The target is bacterial phosphopantetheine adenylyltransferase.

Target sequence: MKVLFPGSFDPFTEGHSNIVCRALRLFDSVVVAVGENSDKDCLFPASEREEQISRRYAGEPRVSVVRYSDMTVDCCRRNGCGAIVRGVRNARDLEYEQTVAAVNHRLAPEIDTLLFPADPALRDVSSTLERERLLHAANPGR

Starting minibinder: MKVIKEEFPIDATDKDGNPITVVVQVREPDDDPDGRRVYVRVKRPGEEPVLYDPDQVLREILQ

All structures and binding effects described here come from a structure prediction model, and none has been measured in a laboratory.

The first round applies E6Y+E7L+L62E to the starting binder. E6 only grazes target Y96, while E7 hydrogen-bonds to Y96 and lies against target V100. L62 rests on target V103 and R106, bonding to the latter through its backbone. The combination is predicted to weaken binding severely, and the start remains the working design. The model cannot place the mutant reliably. Altering two contact sites at once may be too much, but no single mutation can be blamed.

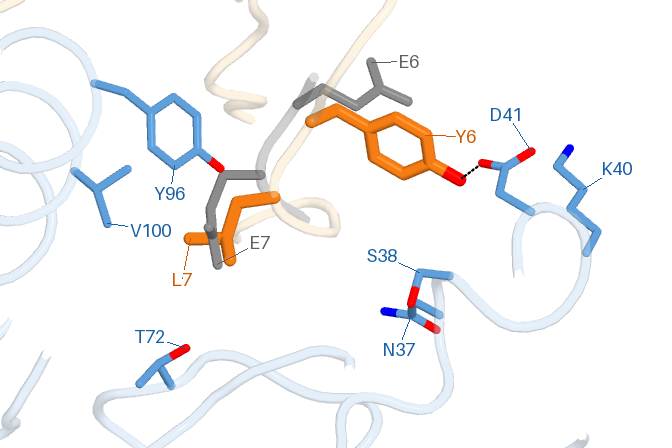
E7L and E6Y near target N37, Y96 and V100, with old side chains in gray, new ones in orange and target residues in blue. Here and below, any dashes link polar atoms that lie close in one sampled model; the text counts only contacts that most of the models share.

Next comes F8Q+D11T. Binder F8 sits in a loop against target N37 and S69, and D11 lightly brushes target M71 and L107. The pair is expected to help, and both mutations enter the working design. Q8 hydrogen-bonds to N37 and leans on target Y68, while T11 stays peripheral. An amide plausibly suits this polar target loop better than a phenyl ring, though the two mutations are not separated here.

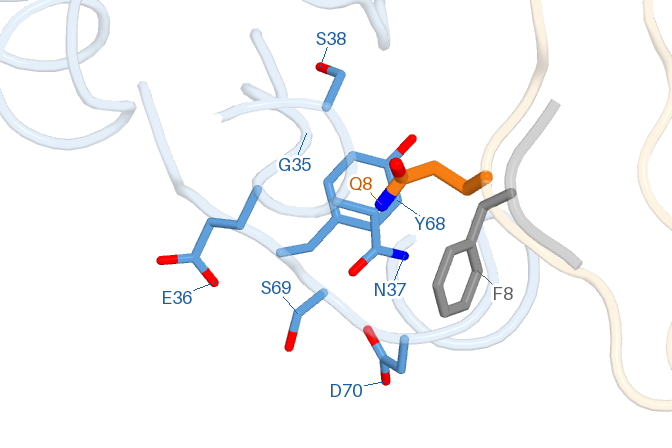
F8Q beside target N37, Y68 and S69.

V26A shrinks a binder strand residue that lies against target Y96. The mutant is more likely to bind, by the model, so A26 is kept. Alanine still reaches Y96. Binder E7 now also nestles against that ring and forms a salt bridge with target R86, while Q8 shifts its hydrogen bond to the backbone of target N37. The smaller side chain probably lets the binder settle more closely around the tyrosine.

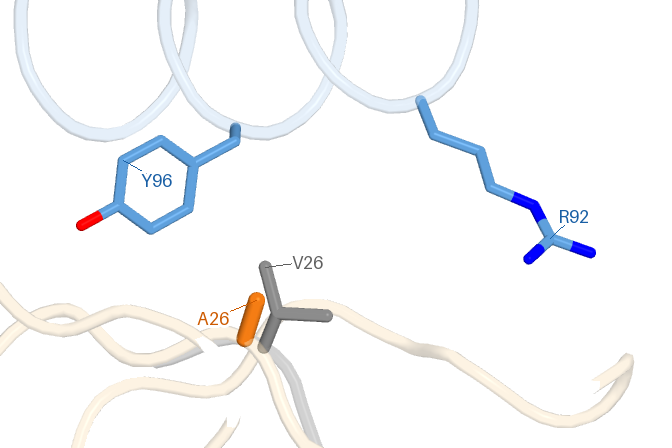
V26A with target R92 and Y96.

E7Y replaces the binder glutamate that engages target R86, Y96 and V100. Predicted binding is essentially unchanged, and the working design keeps E7. The tyrosine gives up the salt bridge and the side-chain bond to Y96 but hydrogen-bonds to target T72 and N104. Binder Q8 meanwhile moves from target N37 toward D70 and M71. One polar network seems to be traded for another of similar worth.

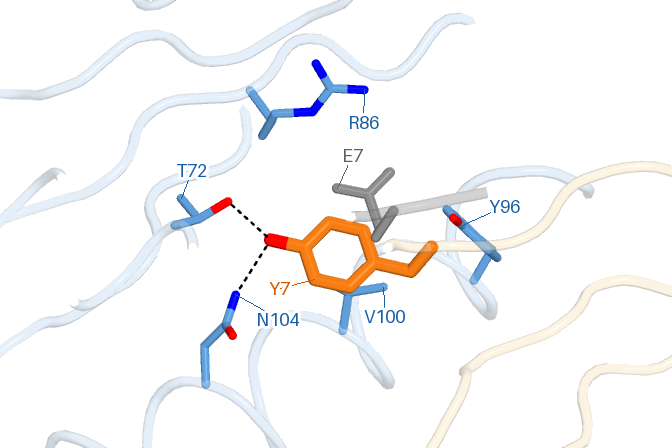
E7Y among target T72, R86, Y96, V100 and N104.

In Q25V+L58M, the binder's Q25 is only marginally in contact with target Y96. Its helix residue L58 covers target A102 and V103 and makes a backbone hydrogen bond to R106. This variant is expected to be a weaker binder and is set aside. M58 preserves those contacts and also lies along R106, and V25 remains marginal, but binder E7 loses its salt bridge and its close fit against Y96. Either mutation could be responsible.

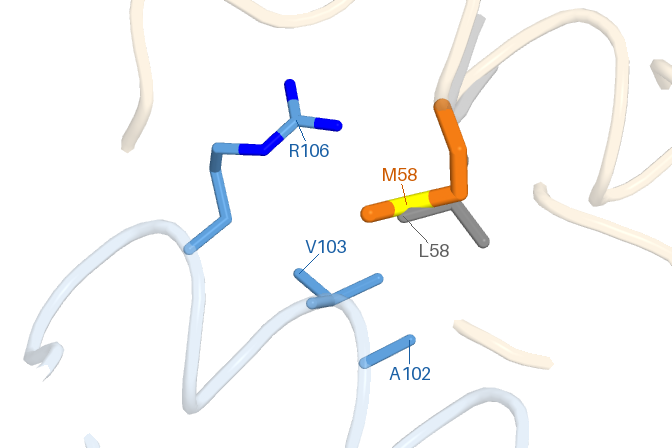
L58M facing target A102, V103 and R106.

The following round tries E6K+L58A+L62F. Binder E6 sits near the similarly charged target D39, L58 covers target A102 and V103, and L62 holds target R106. The model expects these mutations to hurt badly, and none is retained. No dependable binding arrangement emerges. Lysine might seem a good partner for D39, but any benefit could be outweighed by changing both leucines that meet the target helix.

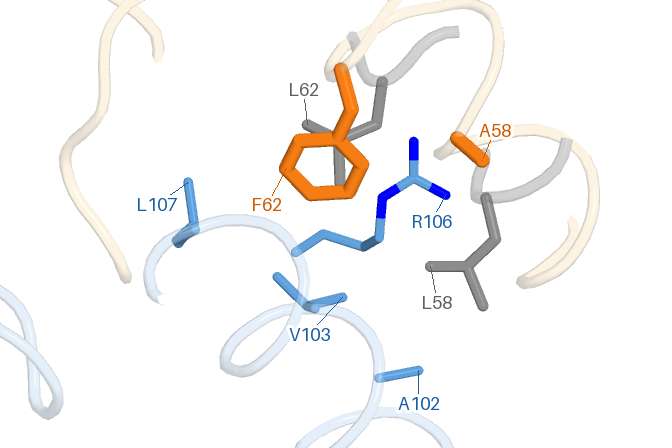
L62F and L58A beside target A102, V103, R106 and L107.

Q25G removes a binder side chain that does little more than skim target Y96. It is predicted to weaken binding, so Q25 stays. Glycine is equally peripheral, and binder R36 loses contact with target R92. Glycine tends to destabilize strands, which may loosen the sheet. The result also makes Q25V a plausible source of the loss seen with Q25V+L58M.

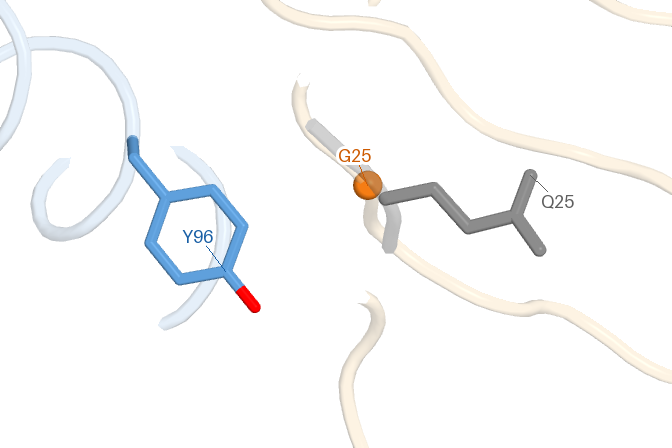
Q25G near target Y96.

With L62G, the binder loses the leucine that rests against target R106 and bonds to it through the backbone. The mutant is far less likely to bind, by the model, and is discarded. G62 has almost no contact with R106, and the distant salt bridge from binder K5 to target D93 disappears too. Leucine probably lies along the nonpolar stem of the arginine and steadies the backbone bond.

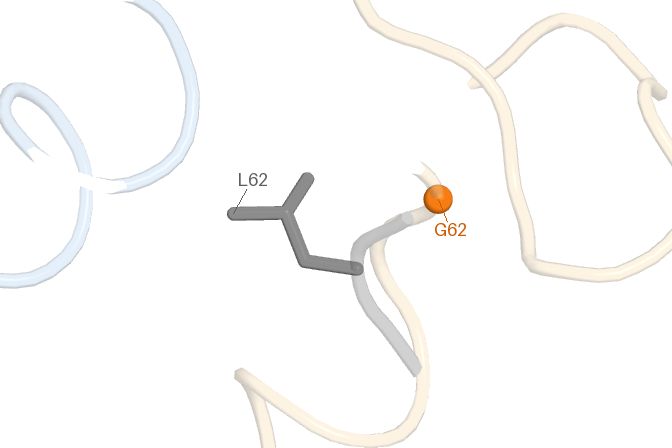
L62G, with the old binder superimposed on the new pose and no target residue near enough to be drawn.

P54E alters a proline in the binder helix that touches target T99. It is expected to make no real difference, and P54 remains. The glutamate hydrogen-bonds to T99 and reaches target A102, while binder L58 slides from target V103 toward R106. The new bond may merely repay the cost of drawing a charged group away from water.

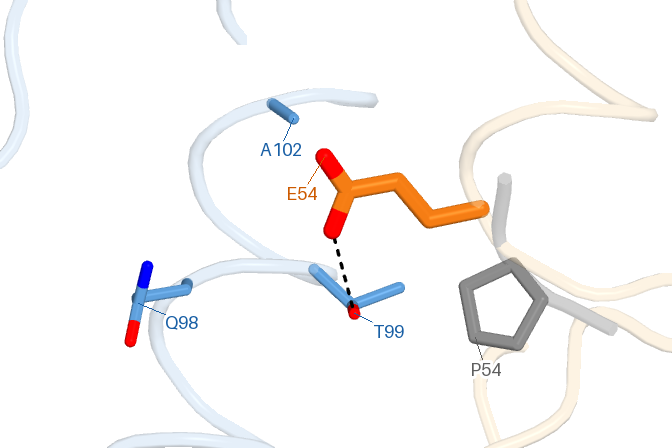
P54E next to target Q98, T99 and A102.

A12V enlarges a binder strand residue at the fringe of target L107. The change is expected to hurt, and the working design keeps alanine. Valine does make firmer contact with L107, but binder I10 loses its own contact there, and the bridge from binder E7 to target R86 breaks. The added bulk appears to displace a neighbor that was already doing the job.

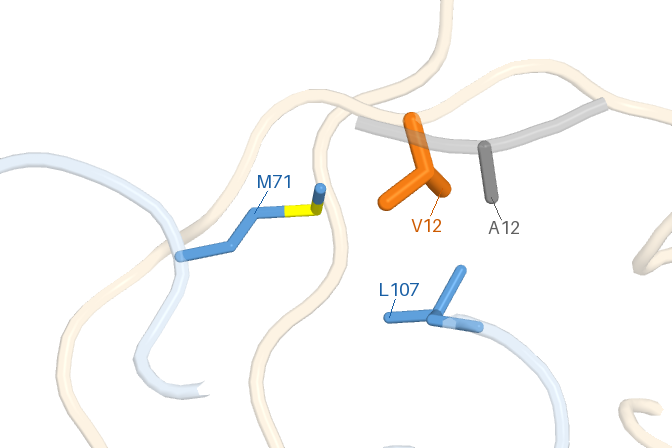
A12V with target M71 and L107.

The next round combines V22L+R36Q+L58M. Binder V22 has no consistent partner on the target, R36 lies against target R92, and L58 meets target A102, V103 and R106. Together they are predicted to strengthen binding, and all three join the working design. L22 just reaches V103, Q36 hydrogen-bonds to the backbone of R92, and M58 adds side-chain contact with R106. Replacing an arginine beside another arginine should ease repulsion, although the gain belongs to the group as a whole.

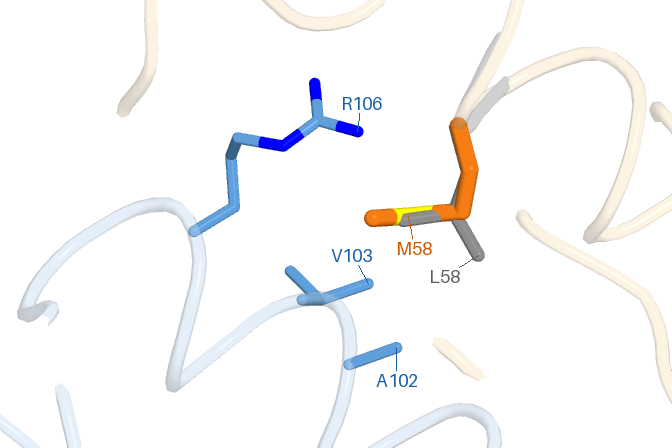
L58M alongside target A102, V103 and R106.

E6D+A26S+L62N follows. Binder E6 loosely borders target D39, K40 and Y96, A26 sits against Y96, and L62 grips target R106. The variant is expected to be a much weaker binder and is dropped. D6 gains hydrogen bonds to target S38 and the D39 backbone, and S26 still meets Y96. However, N62 lets go of the target, and binder E7 loses its side-chain hold on Y96. Given the L62G result, losing the leucine is a likely contributor.

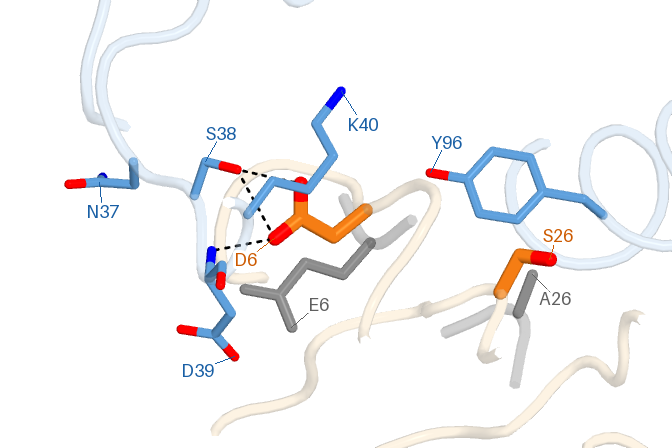
E6D and A26S near target S38, D39, K40 and Y96.

In E6L+Q8E+T11D, binder Q8 is the main contact, fitting against target G35, N37 and Y68 and bonding to the N37 backbone. E6 is at the edge of target D39, K40 and Y96, and T11 at the edge of M71. The model rates the mutant less likely to bind, so it is not adopted. E8 keeps the glutamine's contacts, and L6 and D11 stay peripheral. The contacts do not explain the decline, though extra negative charge near target E36 and D70 might matter.

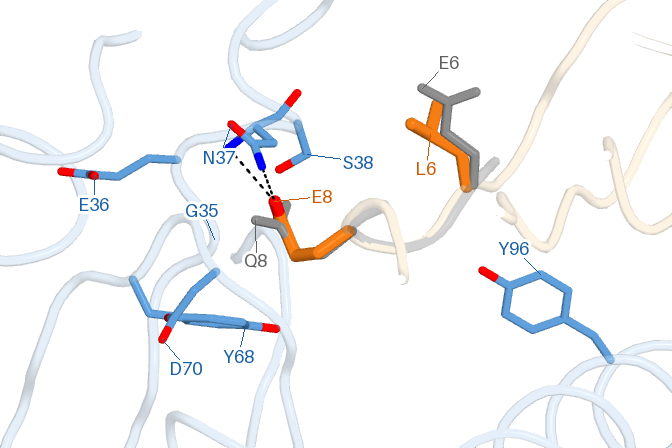
Q8E and E6L with target G35, E36, N37, Y68, D70 and Y96.

V24A+D34N changes a binder strand valine that spans target Y96, T99 and V100, along with a loop aspartate whose backbone bonds to target R92. A sharp loss of binding is predicted, and neither mutation is kept. N34 preserves its bond. A24 makes a backbone bond to Y96 but loses the valine's nonpolar contacts, and binder E7 slips off V100. A cavity in the middle of the interface is the likelier cause, though D34N is not tested alone.

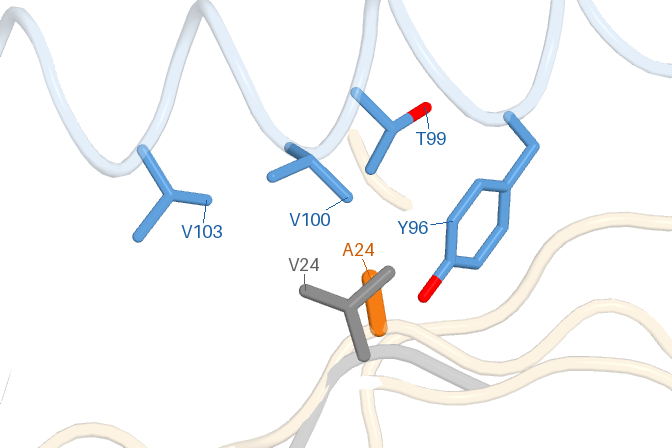
V24A facing target Y96, T99, V100 and V103.

L62F, now on its own, puts an aromatic ring in place of the binder leucine that lies on target R106 and bonds to it. This is expected to hurt greatly, so L62 stays. The ring touches target V103 and R106, yet binder residues 58 and 62 both lose their backbone bonds to the arginine. Since glycine also fares poorly, the site seems to need leucine's particular size and shape.

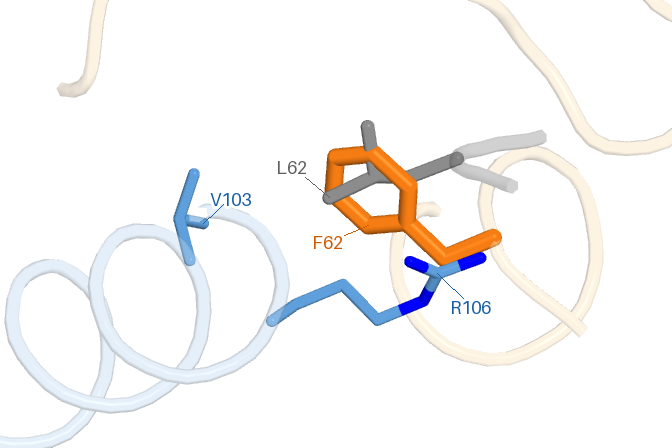
L62F beside target V103 and R106.

Q36W+R41Q replaces binder Q36, which leans on target R92 and bonds to its backbone, and binder R41, which has no lasting target contact. The pair is predicted to weaken binding and is left behind. W36 touches R92 and target Y96 but lacks the hydrogen bond, while Q41 stays off the interface. A larger surface may not make up for that bond, though R41Q could also act indirectly.

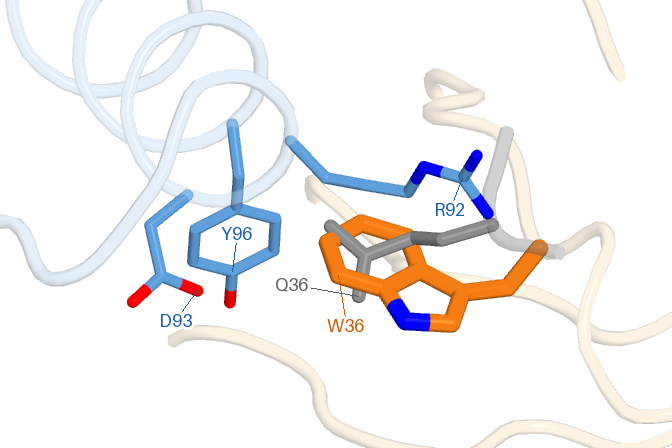
Q36W with target R92, D93 and Y96.

In E7K+Q25H, binder E7 starts out hydrogen-bonded to target Y96 and fitted against Y96 and V100, whereas Q25 merely skirts Y96. By the model, the mutant is much less likely to bind, and the working design is unchanged. The binder shifts on the target, K7 and H25 only graze Y96, and binder I10 leaves target L107. Tyrosine was tolerated at position 7, so an acid is not essential, but a positive charge near target R86 is probably unwelcome. Q25H may add to the loss.

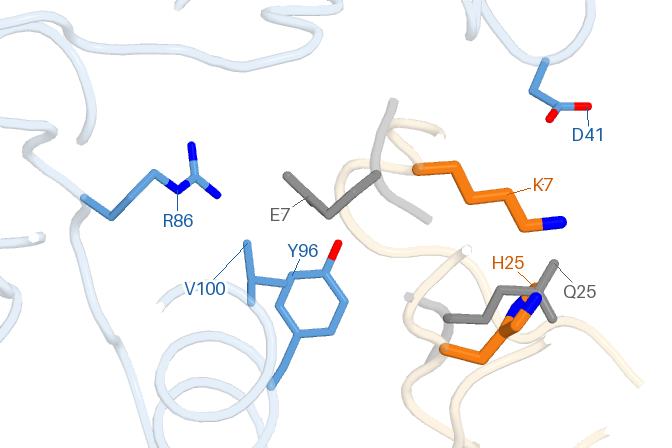
E7K and Q25H near target D41, R86, Y96 and V100.

V3A trims a residue in the binder's first strand that makes no persistent contact with the target. The result is expected to be a far weaker binder, so valine is retained. A3 also stays clear of the target, but binder E7 loses its side-chain hold on target Y96. The effect looks indirect, with V3 perhaps supporting the strand that positions E7.

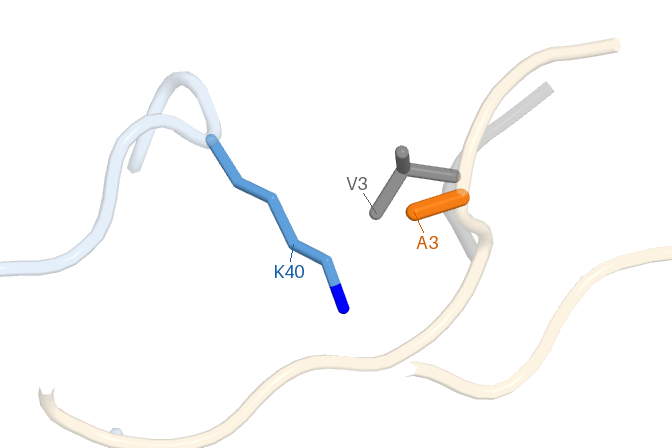
V3A near target K40.

I4Y+T11I changes two binder strand residues with only glancing contacts, I4 with target K40 and T11 with target M71. The model predicts a large drop in binding, and both are rejected. Y4 reaches target R92 while I11 stays marginal. The binder shifts, and its E7 loses the side-chain bond to target Y96 and the contact with V100. The bulky tyrosine may pull the binder out of position, but its role is not isolated.

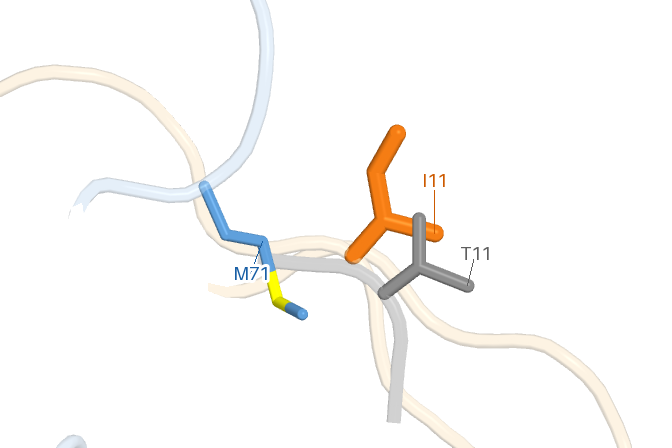
T11I beside target M71.

The best design overall carries F8Q+D11T+V22L+V26A+R36Q+L58M. It is predicted to bind much more strongly than the start, with a confidently modelled interface.

Final minibinder: MKVIKEEQPITATDKDGNPITLVVQAREPDDDPDGQRVYVRVKRPGEEPVLYDPDQVMREILQ

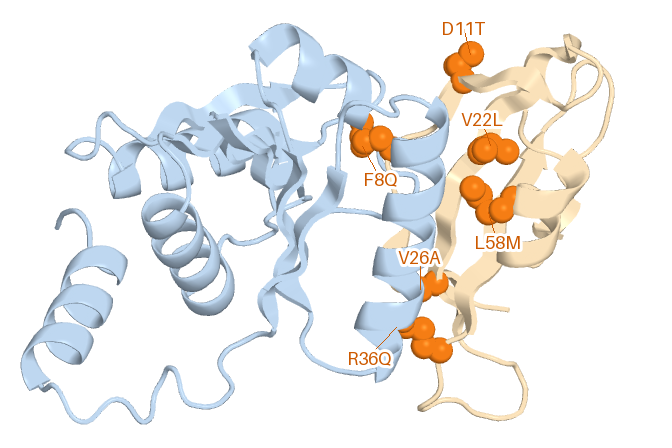
The final complex, with the target in pale blue, the binder in pale orange and side chains that differ from the start as orange spheres.

The predictions favor a binder that fits closely along the target helix running from R92 to L107. Target Y96, T99 and V100 are best served by compact nonpolar side chains, with valine at binder positions 24 and 38 and a small alanine at 26. Binder position 7 suits a hydrogen-bonding residue, either glutamate or tyrosine. Farther along, binder I10 covers target M71, V103 and L107, while methionine or leucine at 58 and leucine at 62 hold target R106 with help from their backbones. At the polar edges, the favored design has neutral glutamines at 8 and 36, bonding to the backbones of target N37 and R92.

The predictions argue against replacing binder L62, adding bulk at 12 or disturbing V3 and Q25, which seem to matter despite having little or no target contact. Shrinking V24 and putting lysine at 7 also look risky, though each was tried only with another mutation. A new contact offers little predicted benefit when it costs an established one around target Y96 or R106.